# Antibody Fv design against a VPS28 homolog

The binder covered a largely helical surface of vacuolar protein sorting-associated protein 28 homolog, from Protostomia. This surface comprised parts of neighbouring helices and an adjoining loop, with exposed hydrophobic side chains lying among charged ones.

Target sequence: MCKYKMDCPAALERIKEGRPITIKDDKMNISKSIADFVSLSITVMDKLRMDMHAVDQIYPDLKELYEIMSRLSILPSDFEGRDKVKCWIDKLDGMTASDVLSESESRQLVFDIESSYNAFDRVLHTSS

Starting antibody Fv: VH: QVQLQQSGPELVKPGVSVKISCKASGYTFTNYAIYWVKQRPGQGLEWIGWIGPYRGKTKYNEKFKGKATLTADTSSSTASMQLSSLTSEDSAVYFCARFDGGIRGYWGQGTSVTVSS VL: DIVLTQSPASLAVSLGQRATISCRASESLSSLLQLLFNWYQQKPGQPPKLLIYRASTLESGIPARFSGSGSRTDFTLTINPVEADDVATYYCQQRTSDYLTFGSGTKLEIK

Co-folded model of the target and the binder:
């Protein structure tokens, strides 16, 4: 663990408050994170289809997607969907807010988000 | 709360144009497309097109190309549809709608357009 | 383009009984596209009212006697039990990123 960051085995955070997390609380948090991931994935793809492809229009959403996936313990540590999103974040980190993705970059990002969702969906159905 | 408020009913003569509006509130207008839908009396729902307000990108159902023109004004959070060269076939209720990432549809109240001689 | 074939066109059901409305997609919907599948109720003079989204999720404020089910090509709206307030036309709807597609509608009446 990491208490803080919940080693949580591996976890290390708390705080805490010392109240233990119940099984019901865990299921609610996972469900909300799944719903948030789905909603945000569709939002990003819709933005790109509307030609909203400036860095400041897309980067915050990608960061949030990554954060959602990072807190979903059901995902493997090497989940390819997370890696794809991380690669895009790293690319956009090197750009300015007003820079825009090219048409081919926008199409690739749509493909990568859809692929990340499909991989995510397979994990959900395999782990049930 | 997401709301789409449409302009009032229109009674117009054949051959003219009409512009109907859809004012959005309760969300970031530029983040979501506005969809337009036609419903003739006693008929089903028919998609006309959508507009992405940020860049003004549009997509039209082929049936409505040349009939409908979609615009958006980001300063007033208002989407508009102009219908040109009106005929009796254009008499209908027209709806605007928005869909979010939760895929929930939010609909305006509808605008009745009546084309009569 | 995805075509939605809705059946029946009209349905007369006694109060307290079950109404079942079918919607068939012209091609199998991916798991992402199934999240873009909705059911609406429409009464005369009103806009469509969302009942079910993501194929099976009940919208807030809608009675639990409405339910949606199905996947891939075949989707069903069930109203059980039917009440007088349910007299309306019902539409299935599919959204892709580019298009909206509606079923032709099912008019529900009380017999």
């Amino acid at each position: 663990m990491c208490k803080y960051k919940m080693d949580c085995p591996a976890a290390l955070e708390r705080i805490k408050e010392g109240r233990p997390i119940t099984i019901k609380d865990d299921k609610m948090n996972i469900s909300k994170s799944i719903a948030d991931f789905v909603s945000l994935s569709i939002t990003v793809m819709d933005k790109l289809r509307m030609d909203m492809h400036a860095v400041d229009q897309i980067y915050p959403d990608l960061k949030e997607l990554y954060e959602i996936m990072s807190r979903l313990s059901i995902l493997p540590s090497d989940f390819e969907g997370r890696d794809k999103v991380k690669c895009w974040i790293d690319k956009l980190d090197g750009m300015t807010a007003s820079d825009v993705l090219s048409e081919s970059e926008s199409r690739q990002l749509v493909f990568d988000i859809e692929s990340s969702y499909n991989a995510f969906d397979r994990v959900l159905h395999t782990s049930s | 709360q997401v709301q789409l408020q449409q302009s009032g009913p229109e009674l117009v003569k054949p051959g003219v144009s009409v512009k109907i509006s859809c004012k959005a509130s309760g969300y970031t207008f530029t983040n979501y497309a506005i969809y337009w839908v036609k419903q003739r009396p006693g008929q089903g729902l028919e998609w006309i097109g959508w507009i992405g307000p940020y860049r003004g990108k549009t997509k039209y159902n082929e049936k409505f190309k040349g009939k409908a023109t979609l615009t958006a004004d980001t300063s007033s959070s208002t989407a508009s549809m102009q219908l040109s060269s009106l005929t009796s076939e254009d008499s209908a209720v027209y709806f605007c709608a928005r869909f979010d990432g939760g895929i929930r549809g939010y609909w305006g109240q509808g605008t009745s357009v009546t084309v009569s001689s | 383009d995805i075509v939605l074939t809705q059946s029946p066109a009209s349905l007369a059901v006694s109060l307290g009984q079950r109404a079942t409305i079918s919607c068939r997609a012209s091609e199998s919907l991916s798991s992402l596209l199934q999240l873009l599948f909705n059911w609406y109720q429409q009464k005369p003079g009103q806009p469509p009212k969302l009942l079910i989204y993501r194929a099976s999720t009940l919208e807030s404020g809608i009675p639990a006697r409405f339910s949606g089910s199905g996947s891939r090509t075949d989707f069903t709206l069930t109203i059980n039990p039917v009440e007088a307030d349910d007299v309306a036309t019902y539409y299935c709807q599919q959204r892709t990123s580019d298009y909206l597609t509606f079923g032709s509608g099912t008019k529900l009446e009380i017999k």

All structures and binding effects here were computed estimates, and confirming them would take experiments. Residues were numbered sequentially along each chain, without an antibody numbering scheme. Each trial was made from and compared with the reference, meaning the best design up to that point.

## Trial 1: Heavy-chain position 33

If heavy-chain alanine 33 was changed to lysine, predicted binding stayed flat. The alanine, in CDR-H1, had only grazed target Met50. Lysine reached that methionine and formed a salt bridge with target Asp46, but heavy-chain Trp50 lost its own contact with Met50. The gain and loss may have cancelled, and alanine was retained.

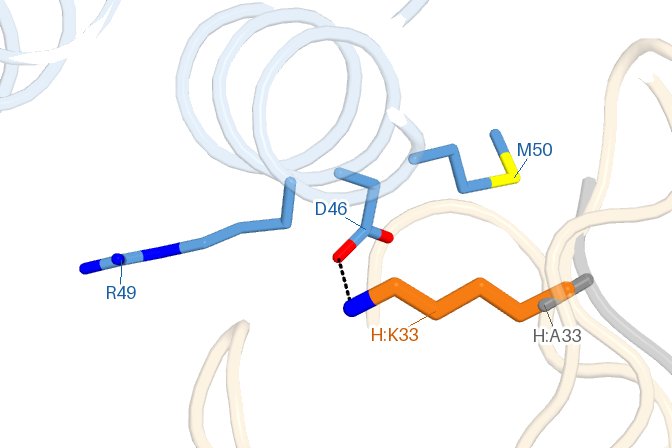
Heavy-chain alanine 33 to lysine, with the old side chain in gray, the new one in orange and target Asp46, Arg49 and Met50 in blue. Each close-up shows one of several predicted models, with close polar atoms joined by dashes; a bond that most other predictions lack is treated as absent in the text.

## Trial 2: Heavy-chain positions 52 and 55

Here is what changing heavy-chain glycine 52 to asparagine and arginine 55 to glycine did: it lowered predicted affinity. In CDR-H2, Arg55 had rested against target Asp51 and hydrogen-bonded to its backbone, whereas glycine made no stable contact. Asn52 improved on the marginal contact of Gly52, bonding to the backbone of target Met50 and touching target Met52.

Heavy-chain Thr30 and Ala33 also gained contacts, but heavy-chain Tyr54 and Lys57 lost theirs with target Met52 and Met50, respectively. The altered grip on the target loop probably cost more than it supplied, though neither replacement was tested alone. Both were discarded.

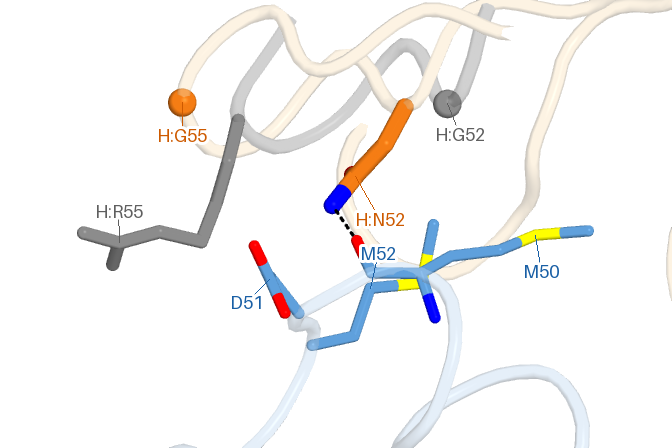
Heavy-chain glycine 52 to asparagine and arginine 55 to glycine, with target Met50, Asp51 and Met52.

## Trial 3: Light-chain position 31

Once light-chain serine 31 was changed to arginine, the modelled interaction was preserved at about the reference level. This CDR-L1 serine had hydrogen-bonded to target Asp121. Arginine formed a salt bridge there and added a hydrogen bond to target His125. The cost of desolvating and immobilising a long, charged side chain may have offset these bonds. Serine stayed.

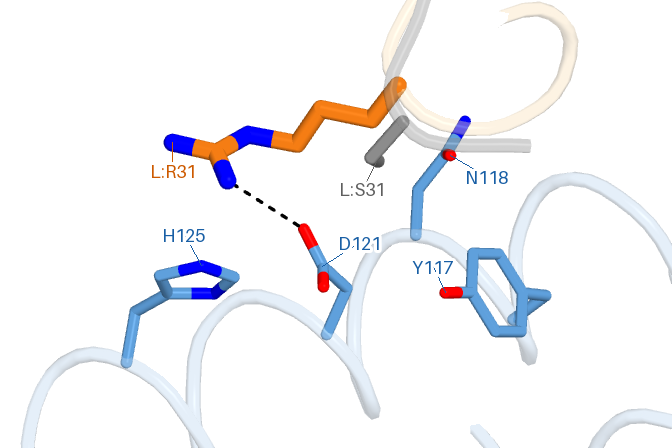
Light-chain serine 31 to arginine, with target Tyr117, Asn118, Asp121 and His125.

## Trial 4: Light-chain position 31

The light-chain serine 31 to glutamine variant was built from the reference and was predicted to be neither stronger nor weaker. Glutamine gave up the hydrogen bond and only brushed target Asp121, Leu124 and His125. Light-chain Arg54 gained contact with target Ala35, while light-chain Leu32 lost target Met45 and Glu114. With serine, arginine and glutamine performing alike, position 31 appeared tolerant of different polar side chains. Serine was again retained.

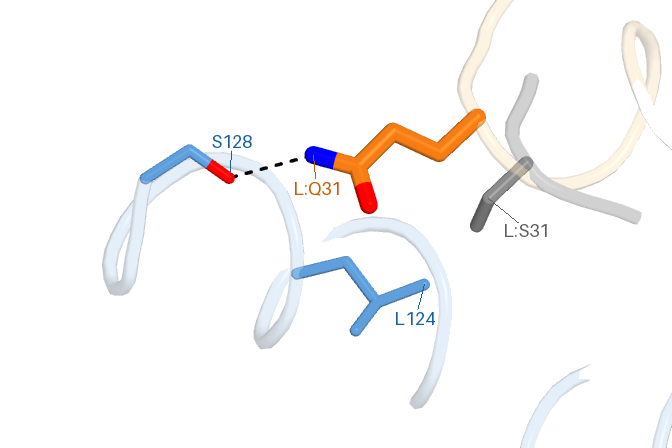
Light-chain serine 31 to glutamine, with the old binder superimposed on the new pose and target Leu124 and Ser128 drawn.

## Trial 5: Light-chain position 97

With light-chain serine 97 changed to methionine, binding was expected to increase relative to the reference. The small CDR-L3 serine had scarcely reached target Arg49. Methionine lay against both that arginine and target Ile42. Its flexible, nonpolar side chain probably covered surface that serine had left open. This variant became the reference.

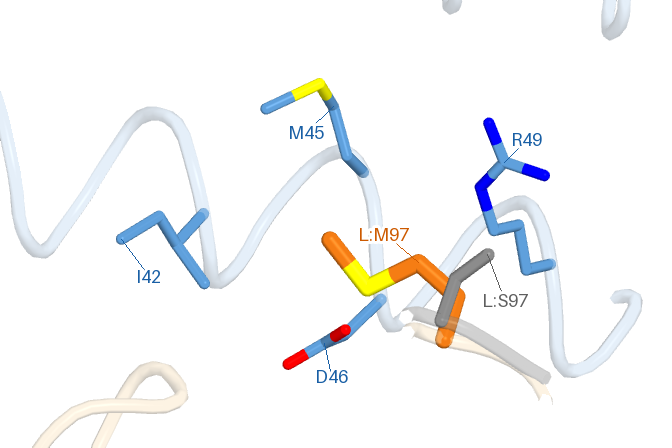
Light-chain serine 97 to methionine, with target Ile42, Met45, Asp46 and Arg49.

## Trial 6: Heavy-chain position 57

If heavy-chain lysine 57 was changed to tyrosine, predicted binding went down. The CDR-H2 lysine had formed a salt bridge with target Asp51, hydrogen-bonded to the backbone of target Arg49 and lain against target Met50. Tyrosine only skimmed Arg49 and Met50. Heavy-chain Arg55 picked up a salt bridge to Asp51 but lost its bond to that residue's backbone. A flexible, positive side chain seemed to suit this acidic spot better than an uncharged ring, and lysine was kept.

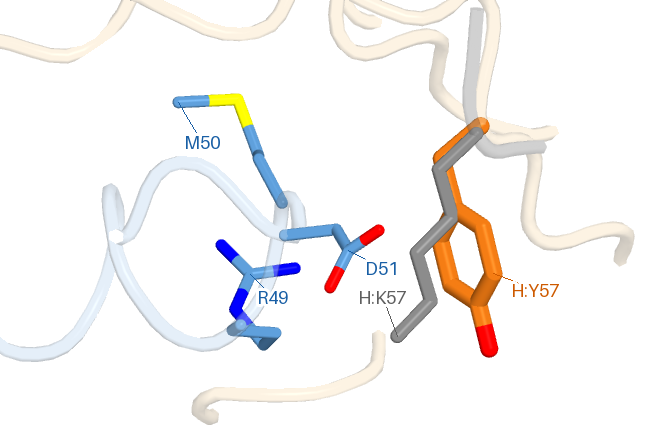
Heavy-chain lysine 57 to tyrosine, with target Arg49, Met50 and Asp51.

## Trial 7: Heavy-chain position 103

Changing heavy-chain isoleucine 103 to tryptophan left predicted affinity essentially unchanged. In the reference, this CDR-H3 isoleucine sat against target Ser39. Tryptophan kept that contact and extended to target Val38. The site apparently had room for a large ring but offered little reward for it, so isoleucine remained.

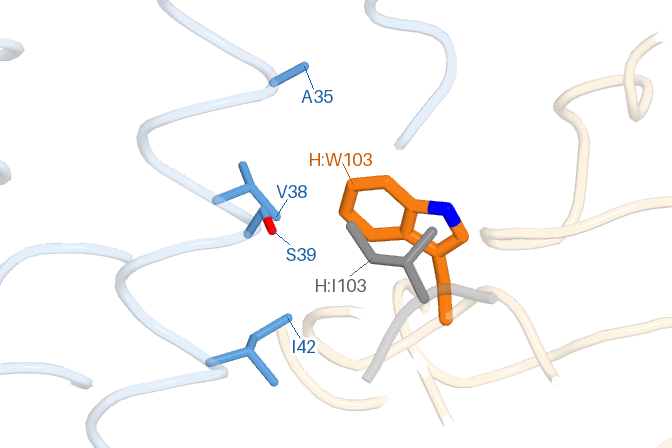
Heavy-chain isoleucine 103 to tryptophan, with target Ala35, Val38, Ser39 and Ile42.

## Trial 8: Heavy-chain positions 30 and 52

Once heavy-chain threonine 30 was changed to serine and glycine 52 to valine, the modelled interaction was undermined. Position 30, in CDR-H1, remained at the fringe of target Met52. Val52 contacted target Met50 and Met52, and heavy-chain Ala33 also reached Met50. However, heavy-chain Asn31 lost contact with target Lys47, and heavy-chain Tyr54 and Arg55 lost hydrogen bonds to target Gln57 and the Asp51 backbone, respectively.

As in trial 2, adding a side chain at position 52 coincided with lost contacts nearby. Glycine may have let CDR-H2 sit properly, although both trials included a second replacement. Neither change was carried forward.

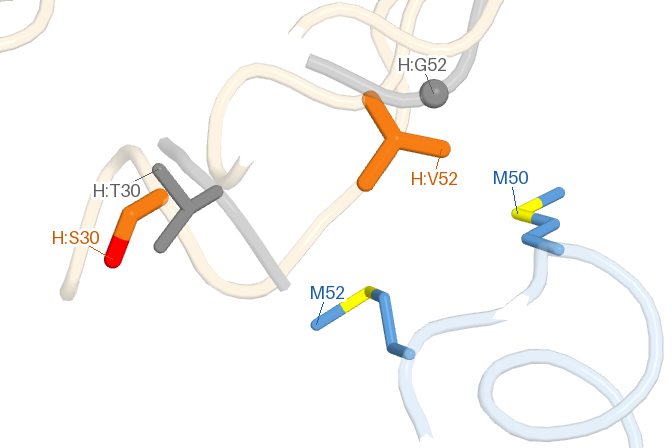
Heavy-chain glycine 52 to valine and threonine 30 to serine, with target Met50 and Met52.

## Trial 9: Heavy-chain position 32 and light-chain position 35

The variant combining heavy-chain tyrosine 32 to asparagine with light-chain leucine 35 to histidine was predicted to bind more strongly than the reference. Heavy-chain position 32, in CDR-H1, hardly met target Met50 in either form. In CDR-L1, Leu35 had lain against target Val38 and Tyr117. Histidine kept the valine contact and hydrogen-bonded to the tyrosine, a plausible fit for a ring bearing polar nitrogens.

Heavy-chain Tyr35 and Trp50 also engaged target Arg49, and the heavy-chain Gly101 backbone bonded to target Ser39. Heavy-chain Asn31 lost target Lys47, heavy-chain Tyr54 lost its bond to target Gln57, and light-chain Met97 no longer lay against Arg49. The gain could not be assigned to either replacement alone, and both entered the reference.

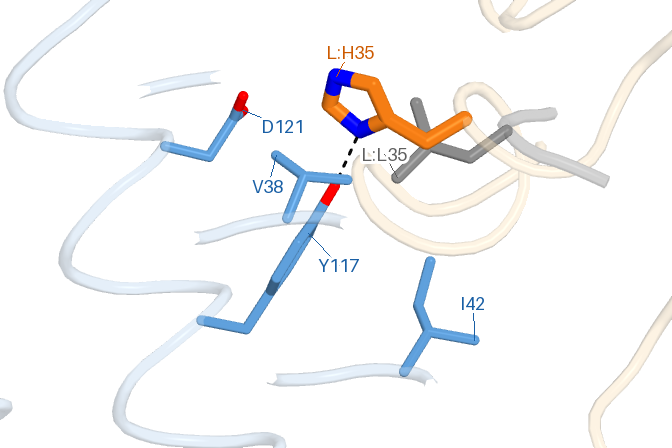
Light-chain leucine 35 to histidine, with target Val38, Ile42, Tyr117 and Asp121.

## Trial 10: Heavy-chain position 103 and light-chain position 32

With heavy-chain isoleucine 103 changed to valine and light-chain leucine 32 to phenylalanine, binding was expected to decrease. Ile103 now contacted target Ser39 and Ile42, but the shorter valine only grazed Ile42. In CDR-L1, Phe32 met the same target residues as leucine had: Ile42, Met45 and Tyr117. Heavy-chain Tyr54 regained its bond to target Gln57.

Since tryptophan had been tolerated at position 103, insufficient reach was a reasonable explanation, though a poor phenylalanine fit could not be excluded. The pair was dropped.

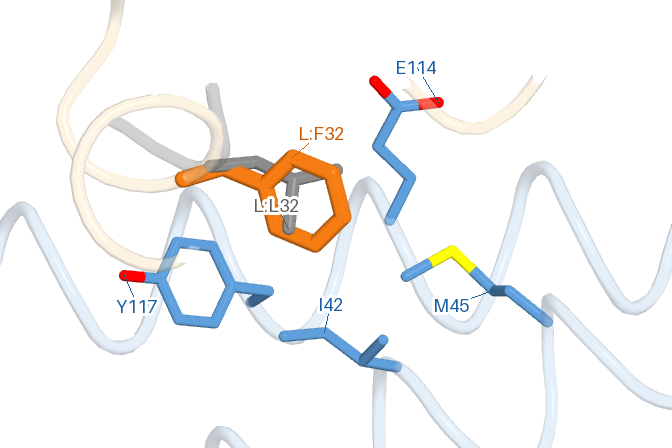
Light-chain leucine 32 to phenylalanine, with target Ile42, Met45, Glu114 and Tyr117.

## Trial 11: Light-chain position 95

If light-chain arginine 95 was changed to aspartate, predicted binding fell. This CDR-L3 arginine had formed a salt bridge with target Asp46, despite lying near the like charge of target Arg49. Aspartate held no lasting contact with either. Heavy-chain Gly101 and Ile103 also lost target Ser39, although heavy-chain Tyr54 bonded to target Gln57. Pairing with Asp46 apparently mattered more than relieving repulsion from Arg49, and arginine stayed.

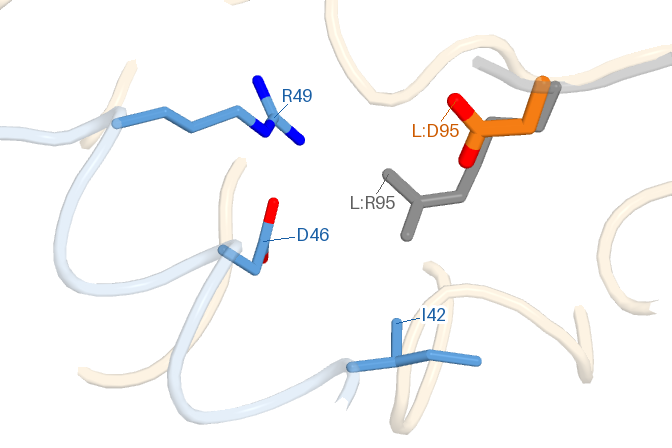
Light-chain arginine 95 to aspartate, with target Ile42, Asp46 and Arg49.

## Trial 12: Light-chain position 97

Changing light-chain methionine 97 to phenylalanine raised predicted affinity. By this stage, the methionine rested on target Met45 and made a backbone hydrogen bond to target Arg49. Phenylalanine lacked that bond but spread across target Ile42, Met45, Asp46 and Arg49, while light-chain Ser31 gained contact with target Tyr117. The broad ring probably covered this helical face more fully, continuing the trend from serine to methionine. This variant became the reference.

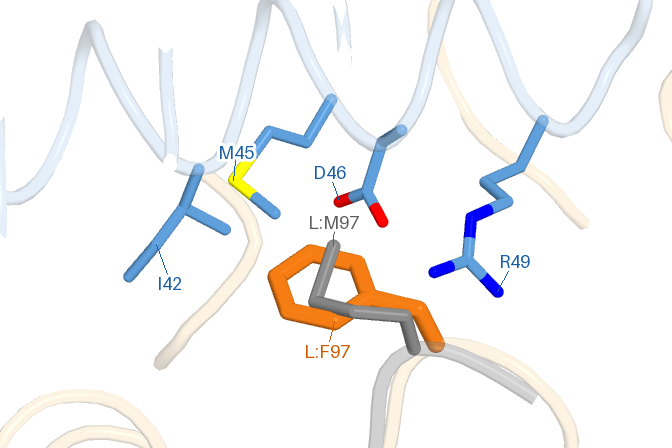
Light-chain methionine 97 to phenylalanine, with target Ile42, Met45, Asp46 and Arg49.

## Trial 13: Light-chain position 35

Once light-chain histidine 35 was changed to phenylalanine, the modelled interaction was weakened. Both rings contacted target Val38, but only histidine lay against target Tyr117 and hydrogen-bonded to it. Light-chain Ser31 also lost its close contact with Tyr117, and heavy-chain Gly101 lost its bond to target Ser39. This single replacement suggested that histidine's polar atoms mattered and that an aromatic ring alone was insufficient. Histidine was retained.

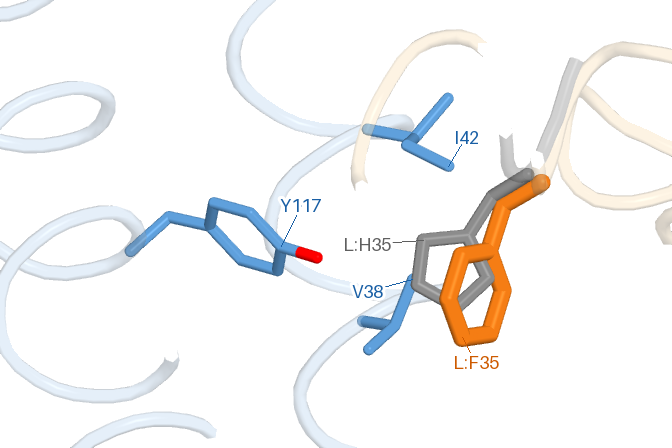
Light-chain histidine 35 to phenylalanine, with target Val38, Ile42 and Tyr117.

## Trial 14: Heavy-chain position 102 and light-chain position 97

The variant combining heavy-chain glycine 102 to proline with light-chain phenylalanine 97 to leucine was predicted to be a far weaker binder. Leucine kept target Met45 and made a backbone hydrogen bond to target Arg49, but lost the ring's wider coverage. In CDR-H3, proline met target Val38, Ser39 and Ile42, where glycine had made little contact. Yet neighbouring heavy-chain Gly101 lost its bond to Ser39, and Ile103 lost both Ser39 and Ile42.

New contacts from heavy-chain Ala33 and Tyr54 did not compensate. Proline may have distorted the loop while leucine underfilled its site, but their shares were unresolved. Both were discarded.

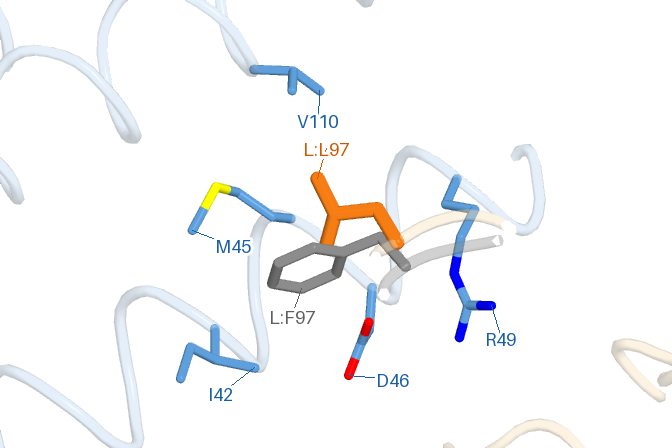
Light-chain phenylalanine 97 to leucine, with target Ile42, Met45, Asp46, Arg49 and Val110.

## Trial 15: Light-chain position 98

With light-chain aspartate 98 changed to glutamate, binding was expected to stay level with the reference. Both acidic side chains, in CDR-L3, made only glancing contact with target Arg49. The extra length produced no salt bridge, and aspartate remained.

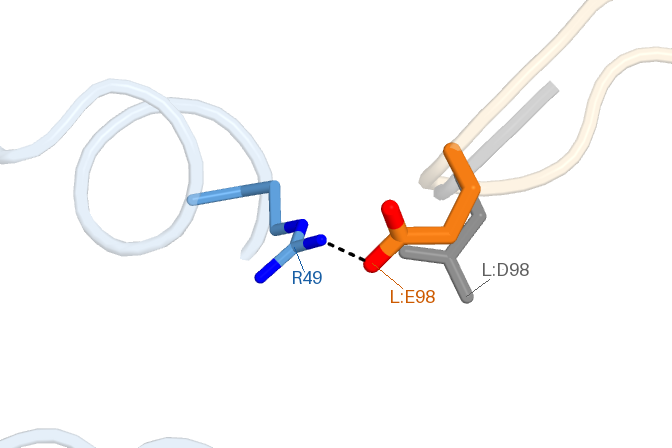
Light-chain aspartate 98 to glutamate, with target Arg49.

## The final design

The best design overall came from trial 12. It carried heavy-chain tyrosine 32 to asparagine, light-chain leucine 35 to histidine and light-chain serine 97 to phenylalanine. It was predicted to bind far better than the starting design, and its interface was modelled with confidence.

Final antibody Fv: VH: QVQLQQSGPELVKPGVSVKISCKASGYTFTNNAIYWVKQRPGQGLEWIGWIGPYRGKTKYNEKFKGKATLTADTSSSTASMQLSSLTSEDSAVYFCARFDGGIRGYWGQGTSVTVSS VL: DIVLTQSPASLAVSLGQRATISCRASESLSSLLQHLFNWYQQKPGQPPKLLIYRASTLESGIPARFSGSGSRTDFTLTINPVEADDVATYYCQQRTFDYLTFGSGTKLEIK

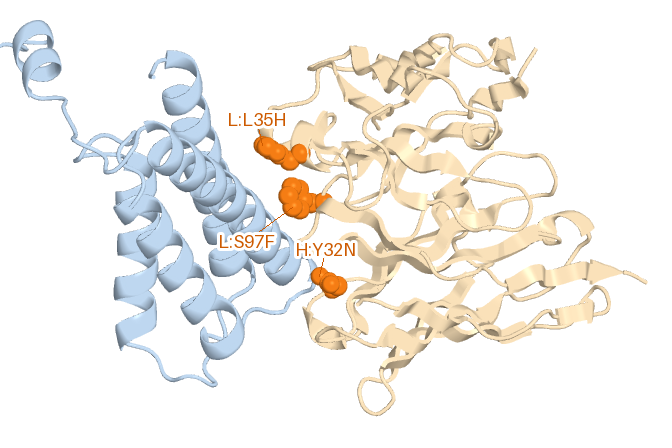
The whole final complex, with the target in pale blue, the binder in pale orange and side chains that differ from the start as orange spheres.

## What this target wanted from a binder

The predictions favored broad hydrophobic coverage around target Ile42 and Met45. Phenylalanine served best among the residues tried at light-chain position 97, supported by light-chain Leu32 and Leu36 and heavy-chain Ile103. Beside this patch, target Val38 and Tyr117 suited a ring capable of hydrogen bonding, as light-chain His35 provided.

The models also favored positive partners for the target's acids: light-chain Arg95 for Asp46 and heavy-chain Lys57 for Asp51. Heavy-chain Trp50, Tyr54 and Arg55 completed the cover of target Met50 through Met52. Additional salt bridges from heavy-chain position 33 or light-chain position 31 brought no clear predicted benefit.

The predictions argued against removing the positive charge at light-chain 95 or heavy-chain 57, and against a purely nonpolar ring at light-chain 35. On weaker evidence from paired replacements, they also favored keeping heavy-chain Gly52, Arg55 and Gly102, and not shortening heavy-chain Ile103.